Student: What is the target, and where does the binder sit?

Tutor: It is bS6, a protein of the bacterial small ribosomal subunit. The site covers one face of its sheet, an edge strand and the neighbouring helix.

Student: The target sequence is MKYEIMAIYKNDLGEEGAANLSKKMQEIITSLGAKVVETNFWGRRKFAYEINHSTEGFYDVISIECESSIVAKLRVKLNLLSGLVRYLITAQK

The starting binder is GSEIEKFLNSLSPEERKEVLKAAYKVLKELLKTSKDREKVYEIIMELASLDKDEGKEFGIEFGDV

This is the structural model for those sequences.
């Protein structure tokens, strides 16, 4: 099953820190038995509105292939990952 | 932002579910076809942050870390 992960990393990590966290994301993904198919680090972006936090963060898009059962395990790991602000995991086709 | 939240909060629980389901259906198709996938993702992220449950039926898992 194919999935796409869109992640937002903390702005204060800087470009290099966000890139390093992206590599850690990929390591977590592969450690769970998922395959990284494609990566697109979109870089720093401004959010439309700021209410609680910074108005900027780093966007990262990672295409993966795995069994659907892996997604729950991935979520557990991501929810504990320092520097990650938010993420979406969307099922593809 | 705050306009979407006000609108969703004005709906009955059942109306809110139907609106979110319709929105996710359209937005998932737009992820496949849009020239500005970034904007589509921003909209999906905002909706999911306001109501975490309805996206799951459309294969959308949200995490707020």
């Amino acid at each position: 099953m194919k999935y796409e992960i869109m992640a937002i990393y903390k702005n204060d990590l800087g470009e290099e820190g966000a890139a390093n966290l992206s590599k850690k994301m990929q390591e977590i993904i592969t450690s769970l038995g998922a395959k990284v198919v494609e990566t697109n680090f979109w870089g720093r972006r401004k959010f439309a509105y700021e209410i609680n936090h910074s108005t900027e963060g780093f966007y990262d898009v990672i295409s993966i292939e795995c069994e659907s059962s892996i997604v729950a395990k991935l979520r557990v790991k991501l929810n504990l990952l320092s520097g990650l602000v938010r993420y979406l995991i969307t099922a593809q086709k | 932002g705050s306009e979407i939240e006000k609108f969703l909060n004005s709906l009955s629980p059942e109306e809110r579910k139907e609106v979110l389901k319709a929105a996710y259906k359209v937005l998932k198709e737009l992820l496949k076809t849009s020239k500005d996938r970034e904007k589509v993702y921003e909209i999906i992220m905002e909706l999911a942050s306001l109501d975490k449950d309805e996206g799951k039926e459309f294969g959308i898992e949200f995490g707020d870390v």

Tutor: All structures and binding effects here come from prediction, not laboratory measurement.

Student: What does I44W+E61W do?

Tutor: Predicted binding is reduced. In binder helix 3, Trp44 keeps isoleucine's contact with target Leu88. On the binder's strand, Trp61 trades a salt bridge to target Arg75 for broader packing. Binder Lys28 also loses its hydrogen bond to the backbone of target Ala91, so two bulky rings may strain the fit. The start remains the running best.

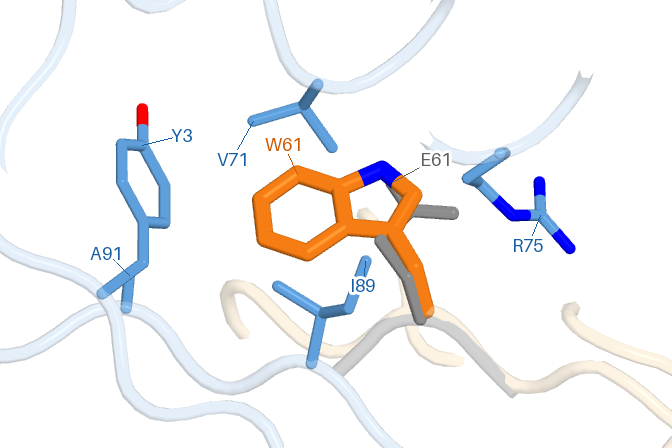
E61W beside target Val71, Arg75 and Ile89, with the old side chain gray, the new orange and target residues blue. Each close-up shows one of several predicted models, with close polar atoms joined by dashes; the text follows the consensus of the predictions, so the two can differ.

Student: And I44E+K56T+D64A?

Tutor: Predicted binding is sharply reduced, with no reliable placement. Threonine in helix 4 removes a positive charge near target Arg75, but Glu44 brings charge to greasy target Leu88, and the strand's Ala64 cannot keep the salt bridge to target Arg86. Either could hurt.

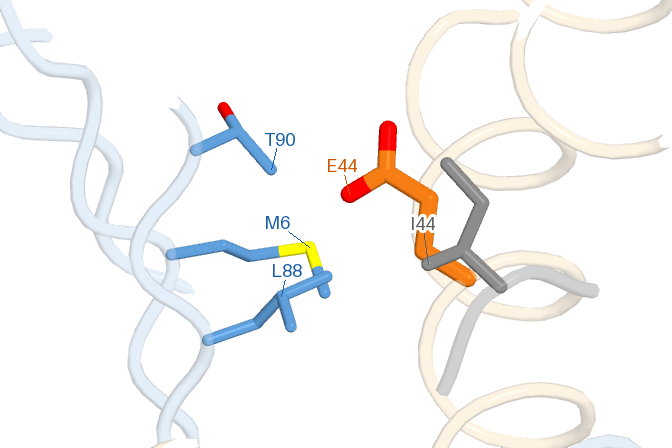
I44E with target Met6, Leu88 and Thr90.

Student: What about L31M+K56E+E61P?

Tutor: Predicted binding is greatly reduced, and the pose is uncertain. Leu31, in helix 2, only grazed target Thr90, and Glu56 should complement target Arg75. Proline is my suspect: it lacks the backbone NH for pairing with target Ile89.

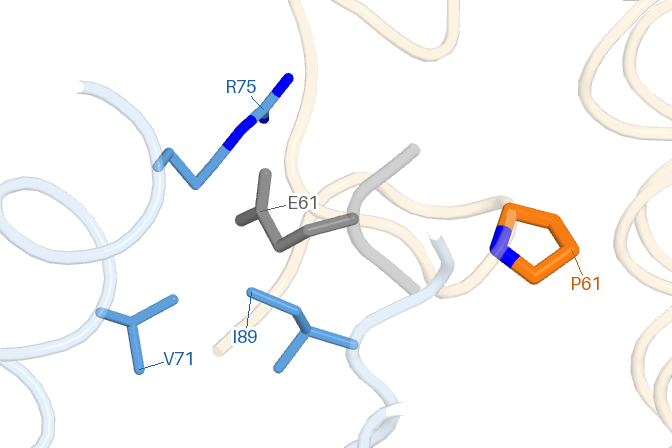
E61P overlaid on the earlier pose, with target Val71, Arg75 and Ile89.

Student: How does I44L+A48W fare?

Tutor: It leaves predicted binding much reduced. Leu44 only brushes target Leu88, while Trp48, also in helix 3, trades alanine's faint touch there for no stable contact. Hydrogen bonds to target Ala91 and Tyr59 vanish, perhaps because the large ring shifts the helix.

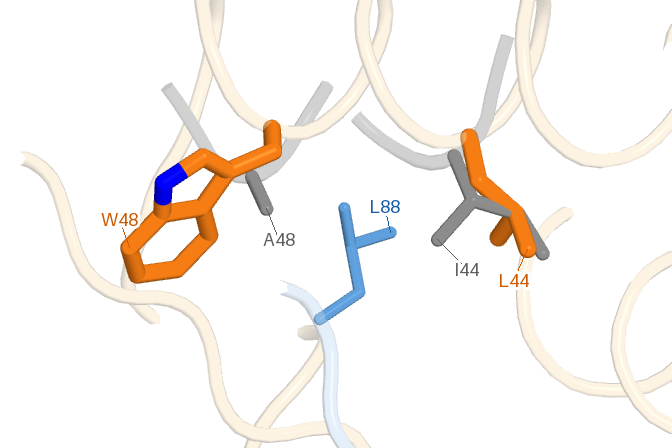
I44L+A48W with target Leu88.

Student: And G59A+F62W?

Tutor: Predicted binding is heavily reduced, without a trustworthy pose. The binder's loop Gly59 bonded to target Ala91 through its backbone, and strand residue Phe62 lay against target Arg86 and Leu88. Both replacements are larger and may not fit.

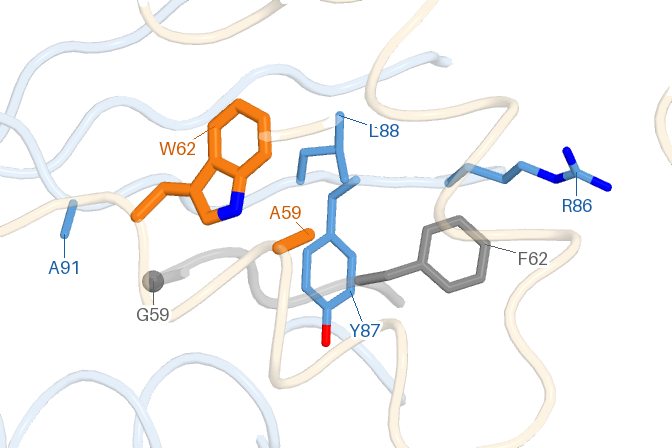
G59A+F62W overlaid on the earlier pose, with target Arg86, Tyr87, Leu88 and Ala91.

Student: What happens with K28Y+E61I+F62V?

Tutor: Predicted binding is reduced. Tyr28, in helix 2, keeps the bond to target Ala91. Isoleucine and valine suit strands, but Ile61 forfeits the salt bridge to target Arg75, and the smaller Val62 retains only target Leu88, losing Arg75 and Arg86.

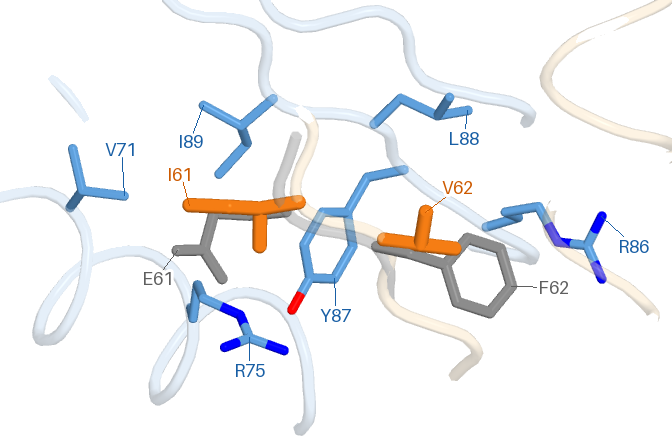
E61I+F62V with target Arg75, Arg86, Leu88 and Ile89.

Student: And E38S+G59M?

Tutor: Predicted binding is strongly reduced, and the binder sits differently. In helix 3, short Ser38 still touches target Trp42 but loses Tyr59 and the Arg45 salt bridge. Binder Met59 gives up glycine's bond to target Ala91. Either loss could unseat it.

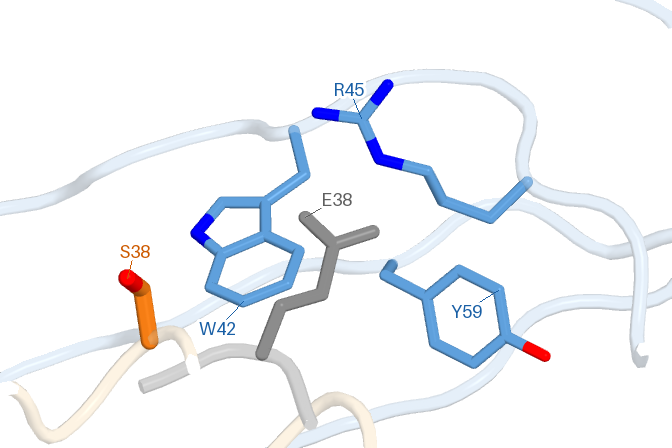
E38S with target Trp42, Arg45 and Tyr59.

Student: What about E38I+E61Q+G63M?

Tutor: This mutant's predicted binding is reduced. Ile38 preserves packing and Gln61 hydrogen-bonds to target Arg75, but neither can form a salt bridge. On the strand, Met63 adds packing against target Asn79 and Tyr87, apparently too little to compensate. Binder Lys28 and Met45 lose contacts too.

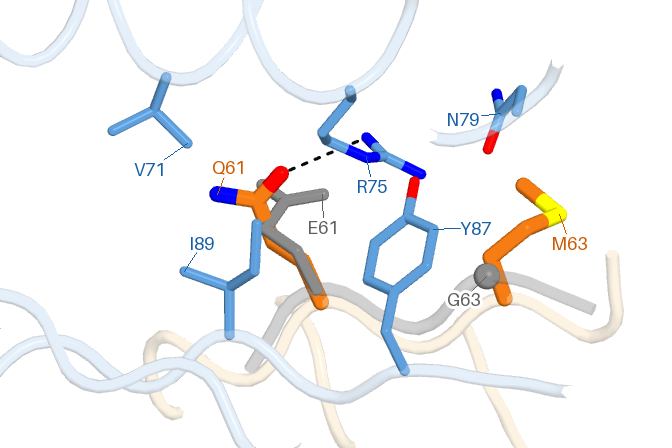
E61Q+G63M with target Arg75, Asn79, Tyr87 and Ile89.

Student: And R37Y+G63F?

Tutor: Predicted binding is essentially unchanged. In helix 3, Tyr37 swaps a salt bridge with target Glu4 for packing on target Trp42. Phe63 keeps its backbone pairing and leans on target Arg75 and Tyr87. Gains and losses may cancel, and the start stays.

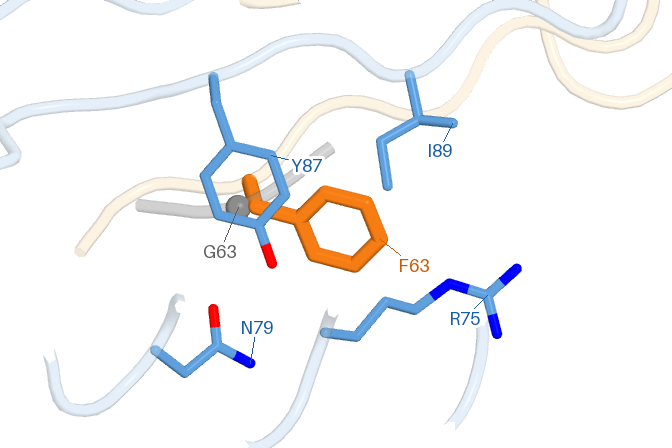
G63F with target Arg75, Asn79 and Tyr87.

Student: How about Y41E+E42W?

Tutor: Predicted binding is severely reduced, with no dependable pose. In helix 3, Tyr41 hydrogen-bonded to target Glu4 and rested on target Met6, Trp42 and Leu88. Glutamate would put a like charge beside Glu4. The other mutation removes the carboxylate bonded to target Tyr59.

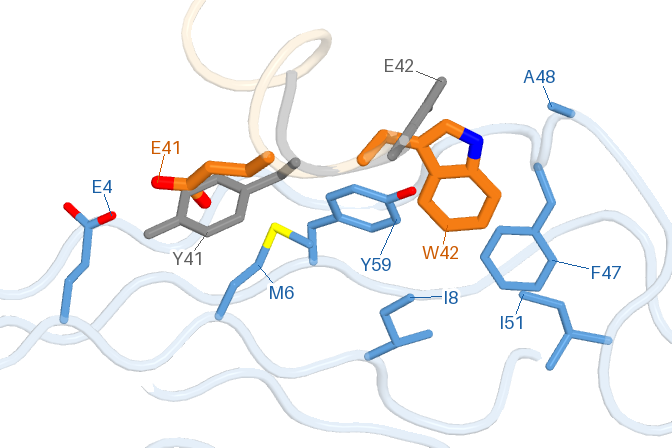
Y41E+E42W with target Glu4, Met6 and Tyr59.

Student: And E42Q+I44L+G63A?

Tutor: Predicted binding is about the same. Gln42 touches target Tyr59 without the hydrogen bond, Leu44 keeps target Leu88, and Ala63 adds packing on target Tyr87. These conservative mutations seem tolerated, but none is kept.

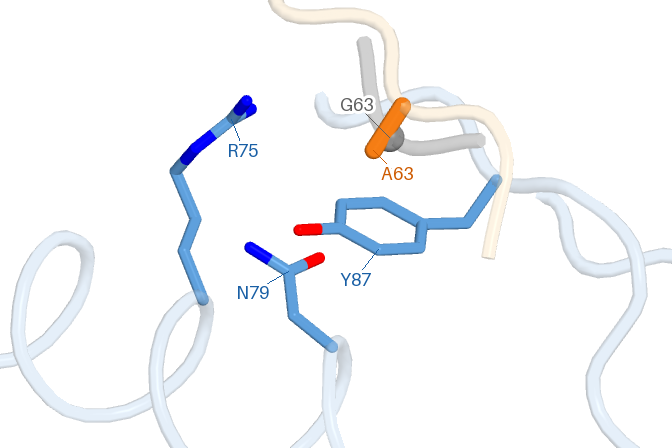
G63A with target Arg75, Asn79 and Tyr87.

Student: What does R37P+A48P+E61I do?

Tutor: Predicted binding is drastically reduced, and no clear pose emerges. The side chains that formed salt bridges with target Glu4 and Arg75 are gone, and two prolines probably disrupt helix 3.

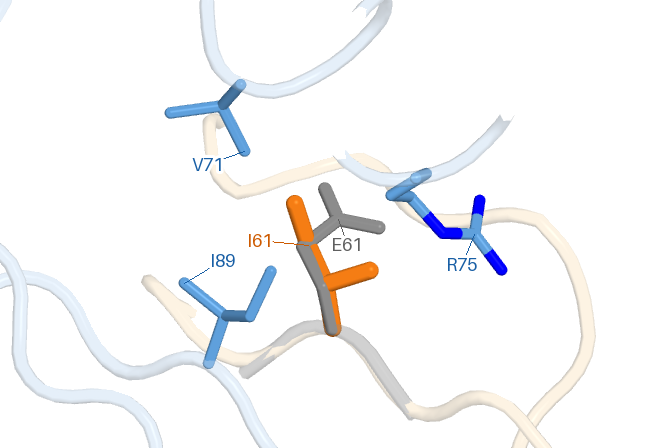
E61I with target Val71, Arg75 and Ile89.

Student: And L20A+I44L?

Tutor: Predicted binding is improved, making this the running best. Position 20, in helix 2, has no stable target contact either way. Leu44 meets target Leu88 as isoleucine did, and binder Glu42 loses target Tyr59. The contacts don't explain the gain, though leucine generally suits helices better.

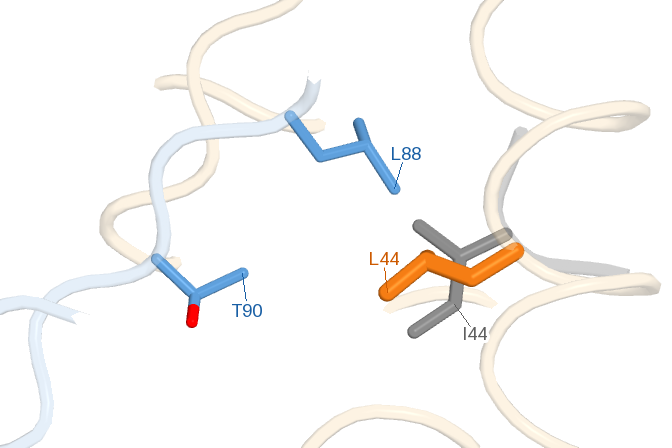
I44L with target Leu88 and Thr90.

Student: On that background, what about K21R+D51E+E61Y?

Tutor: Predicted binding is improved, and all three carry forward. Positions 21, in helix 2, and 51, in a loop, make no lasting target contact. Tyr61 gives up the salt bridge but keeps its backbone pairing and packs against target Val71, Arg75 and Ile89, while binder Ile60 gains target Leu88. The ring plausibly helps, though it is never tested alone.

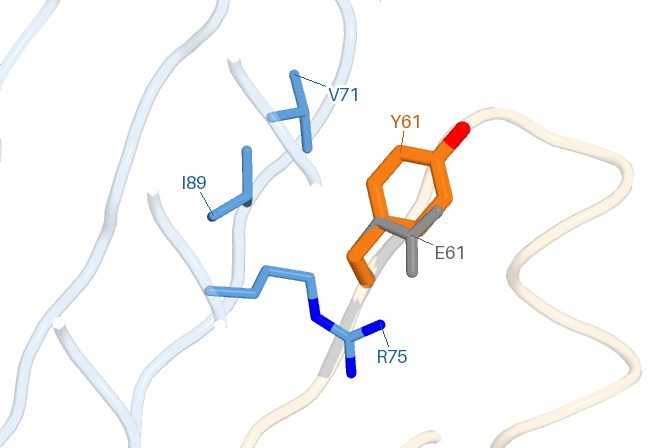
E61Y with target Val71, Arg75 and Ile89.

Student: And E42D+K52P?

Tutor: With this pair predicted binding is improved, so it becomes the running best. Binder Glu42 only skimmed target Phe47 and Ala48, whereas the shorter Asp42 restores the hydrogen bond to target Tyr59. Position 52 has no steady target contact, but proline may steady the start of helix 4. Either could contribute.

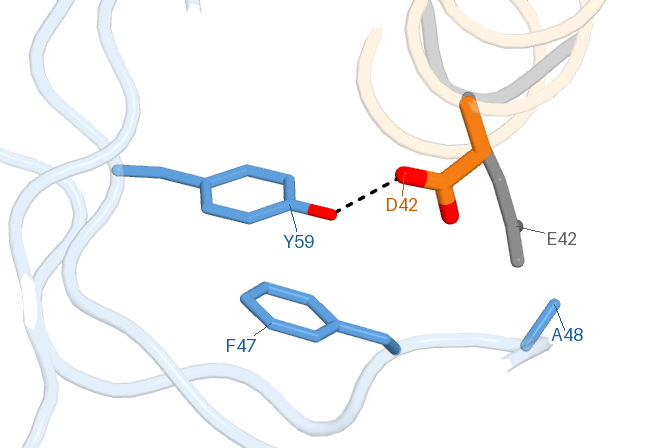
E42D with target Phe47, Ala48 and Tyr59.

Student: What about E3N+Y41E+L44F?

Tutor: Predicted binding is greatly reduced, with no credible pose. Glu3, in helix 1, hardly reached target Tyr49, and Phe44 may crowd target Leu88. Y41E again replaces a well-packed ring with an acid near target Glu4, making it the likeliest cause.

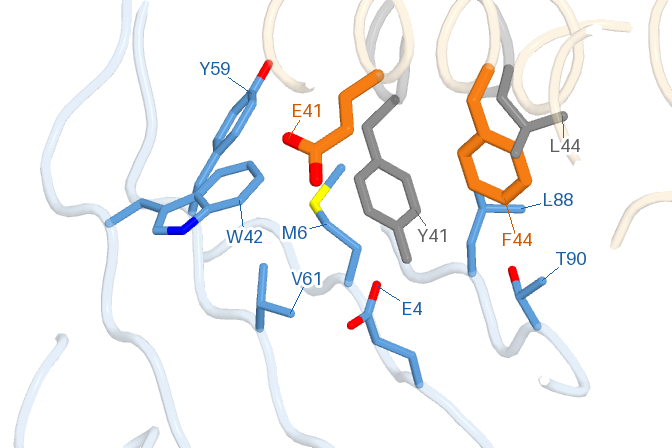
Y41E+L44F overlaid on the earlier pose, with target Glu4, Met6, Trp42 and Leu88.

Student: And L31F+R37K?

Tutor: Predicted binding is much reduced. Phe31 trades a faint touch on target Thr90 for others on Glu4 and Gln92. Lys37 keeps its charge yet loses the salt bridge to target Glu4, merely grazing Trp42. Binder Lys28's hydrogen bond goes too, suggesting a disturbed fit.

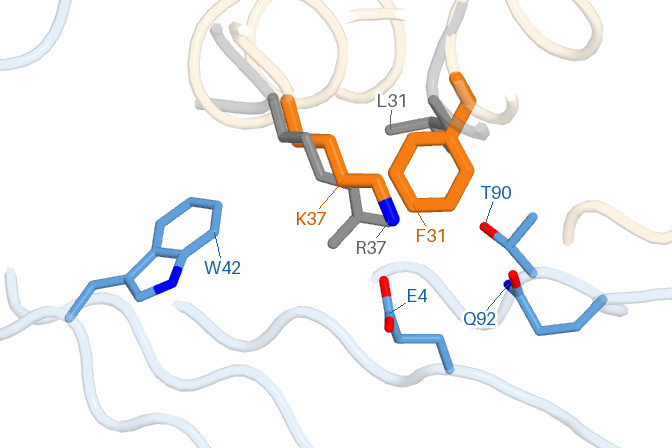
L31F+R37K with target Glu4, Trp42, Thr90 and Gln92.

Student: Which design is best overall?

Tutor: The one carrying L20A+K21R+E42D+I44L+D51E+K52P+E61Y, whose predicted binding is greatly improved over the start.

Its sequence is GSEIEKFLNSLSPEERKEVARAAYKVLKELLKTSKDREKVYDILMELASLEPDEGKEFGIYFGDV

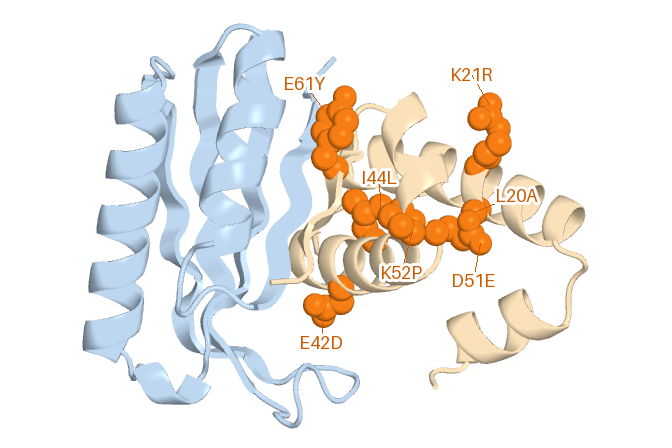
The final complex, with the target pale blue, the binder pale orange and side chains differing from the start as orange spheres.

Student: So what does this target want?

Tutor: The predictions favor a binder strand paired with the target's edge from Val85 to Ala91, with Gly59 leading in, Tyr61 against target Arg75, Phe62 over target Leu88 and Asp64 beside target Arg86. Position 63 appears to accept larger side chains.

On the binder's helix 3, they favor Tyr41, Leu44 and Met45 covering the hydrophobic patch around target Met6 and Leu88. Around it, binder Arg37, Glu38 and Asp42 meet target Glu4, Arg45 and Tyr59 respectively, while Lys28 holds the backbone of target Ala91.

Since the mutations come in groups, the cautions are inferences: avoid acids at binder positions 41 and 44, extra bulk at 48 or 59, and proline within the strand or helix 3.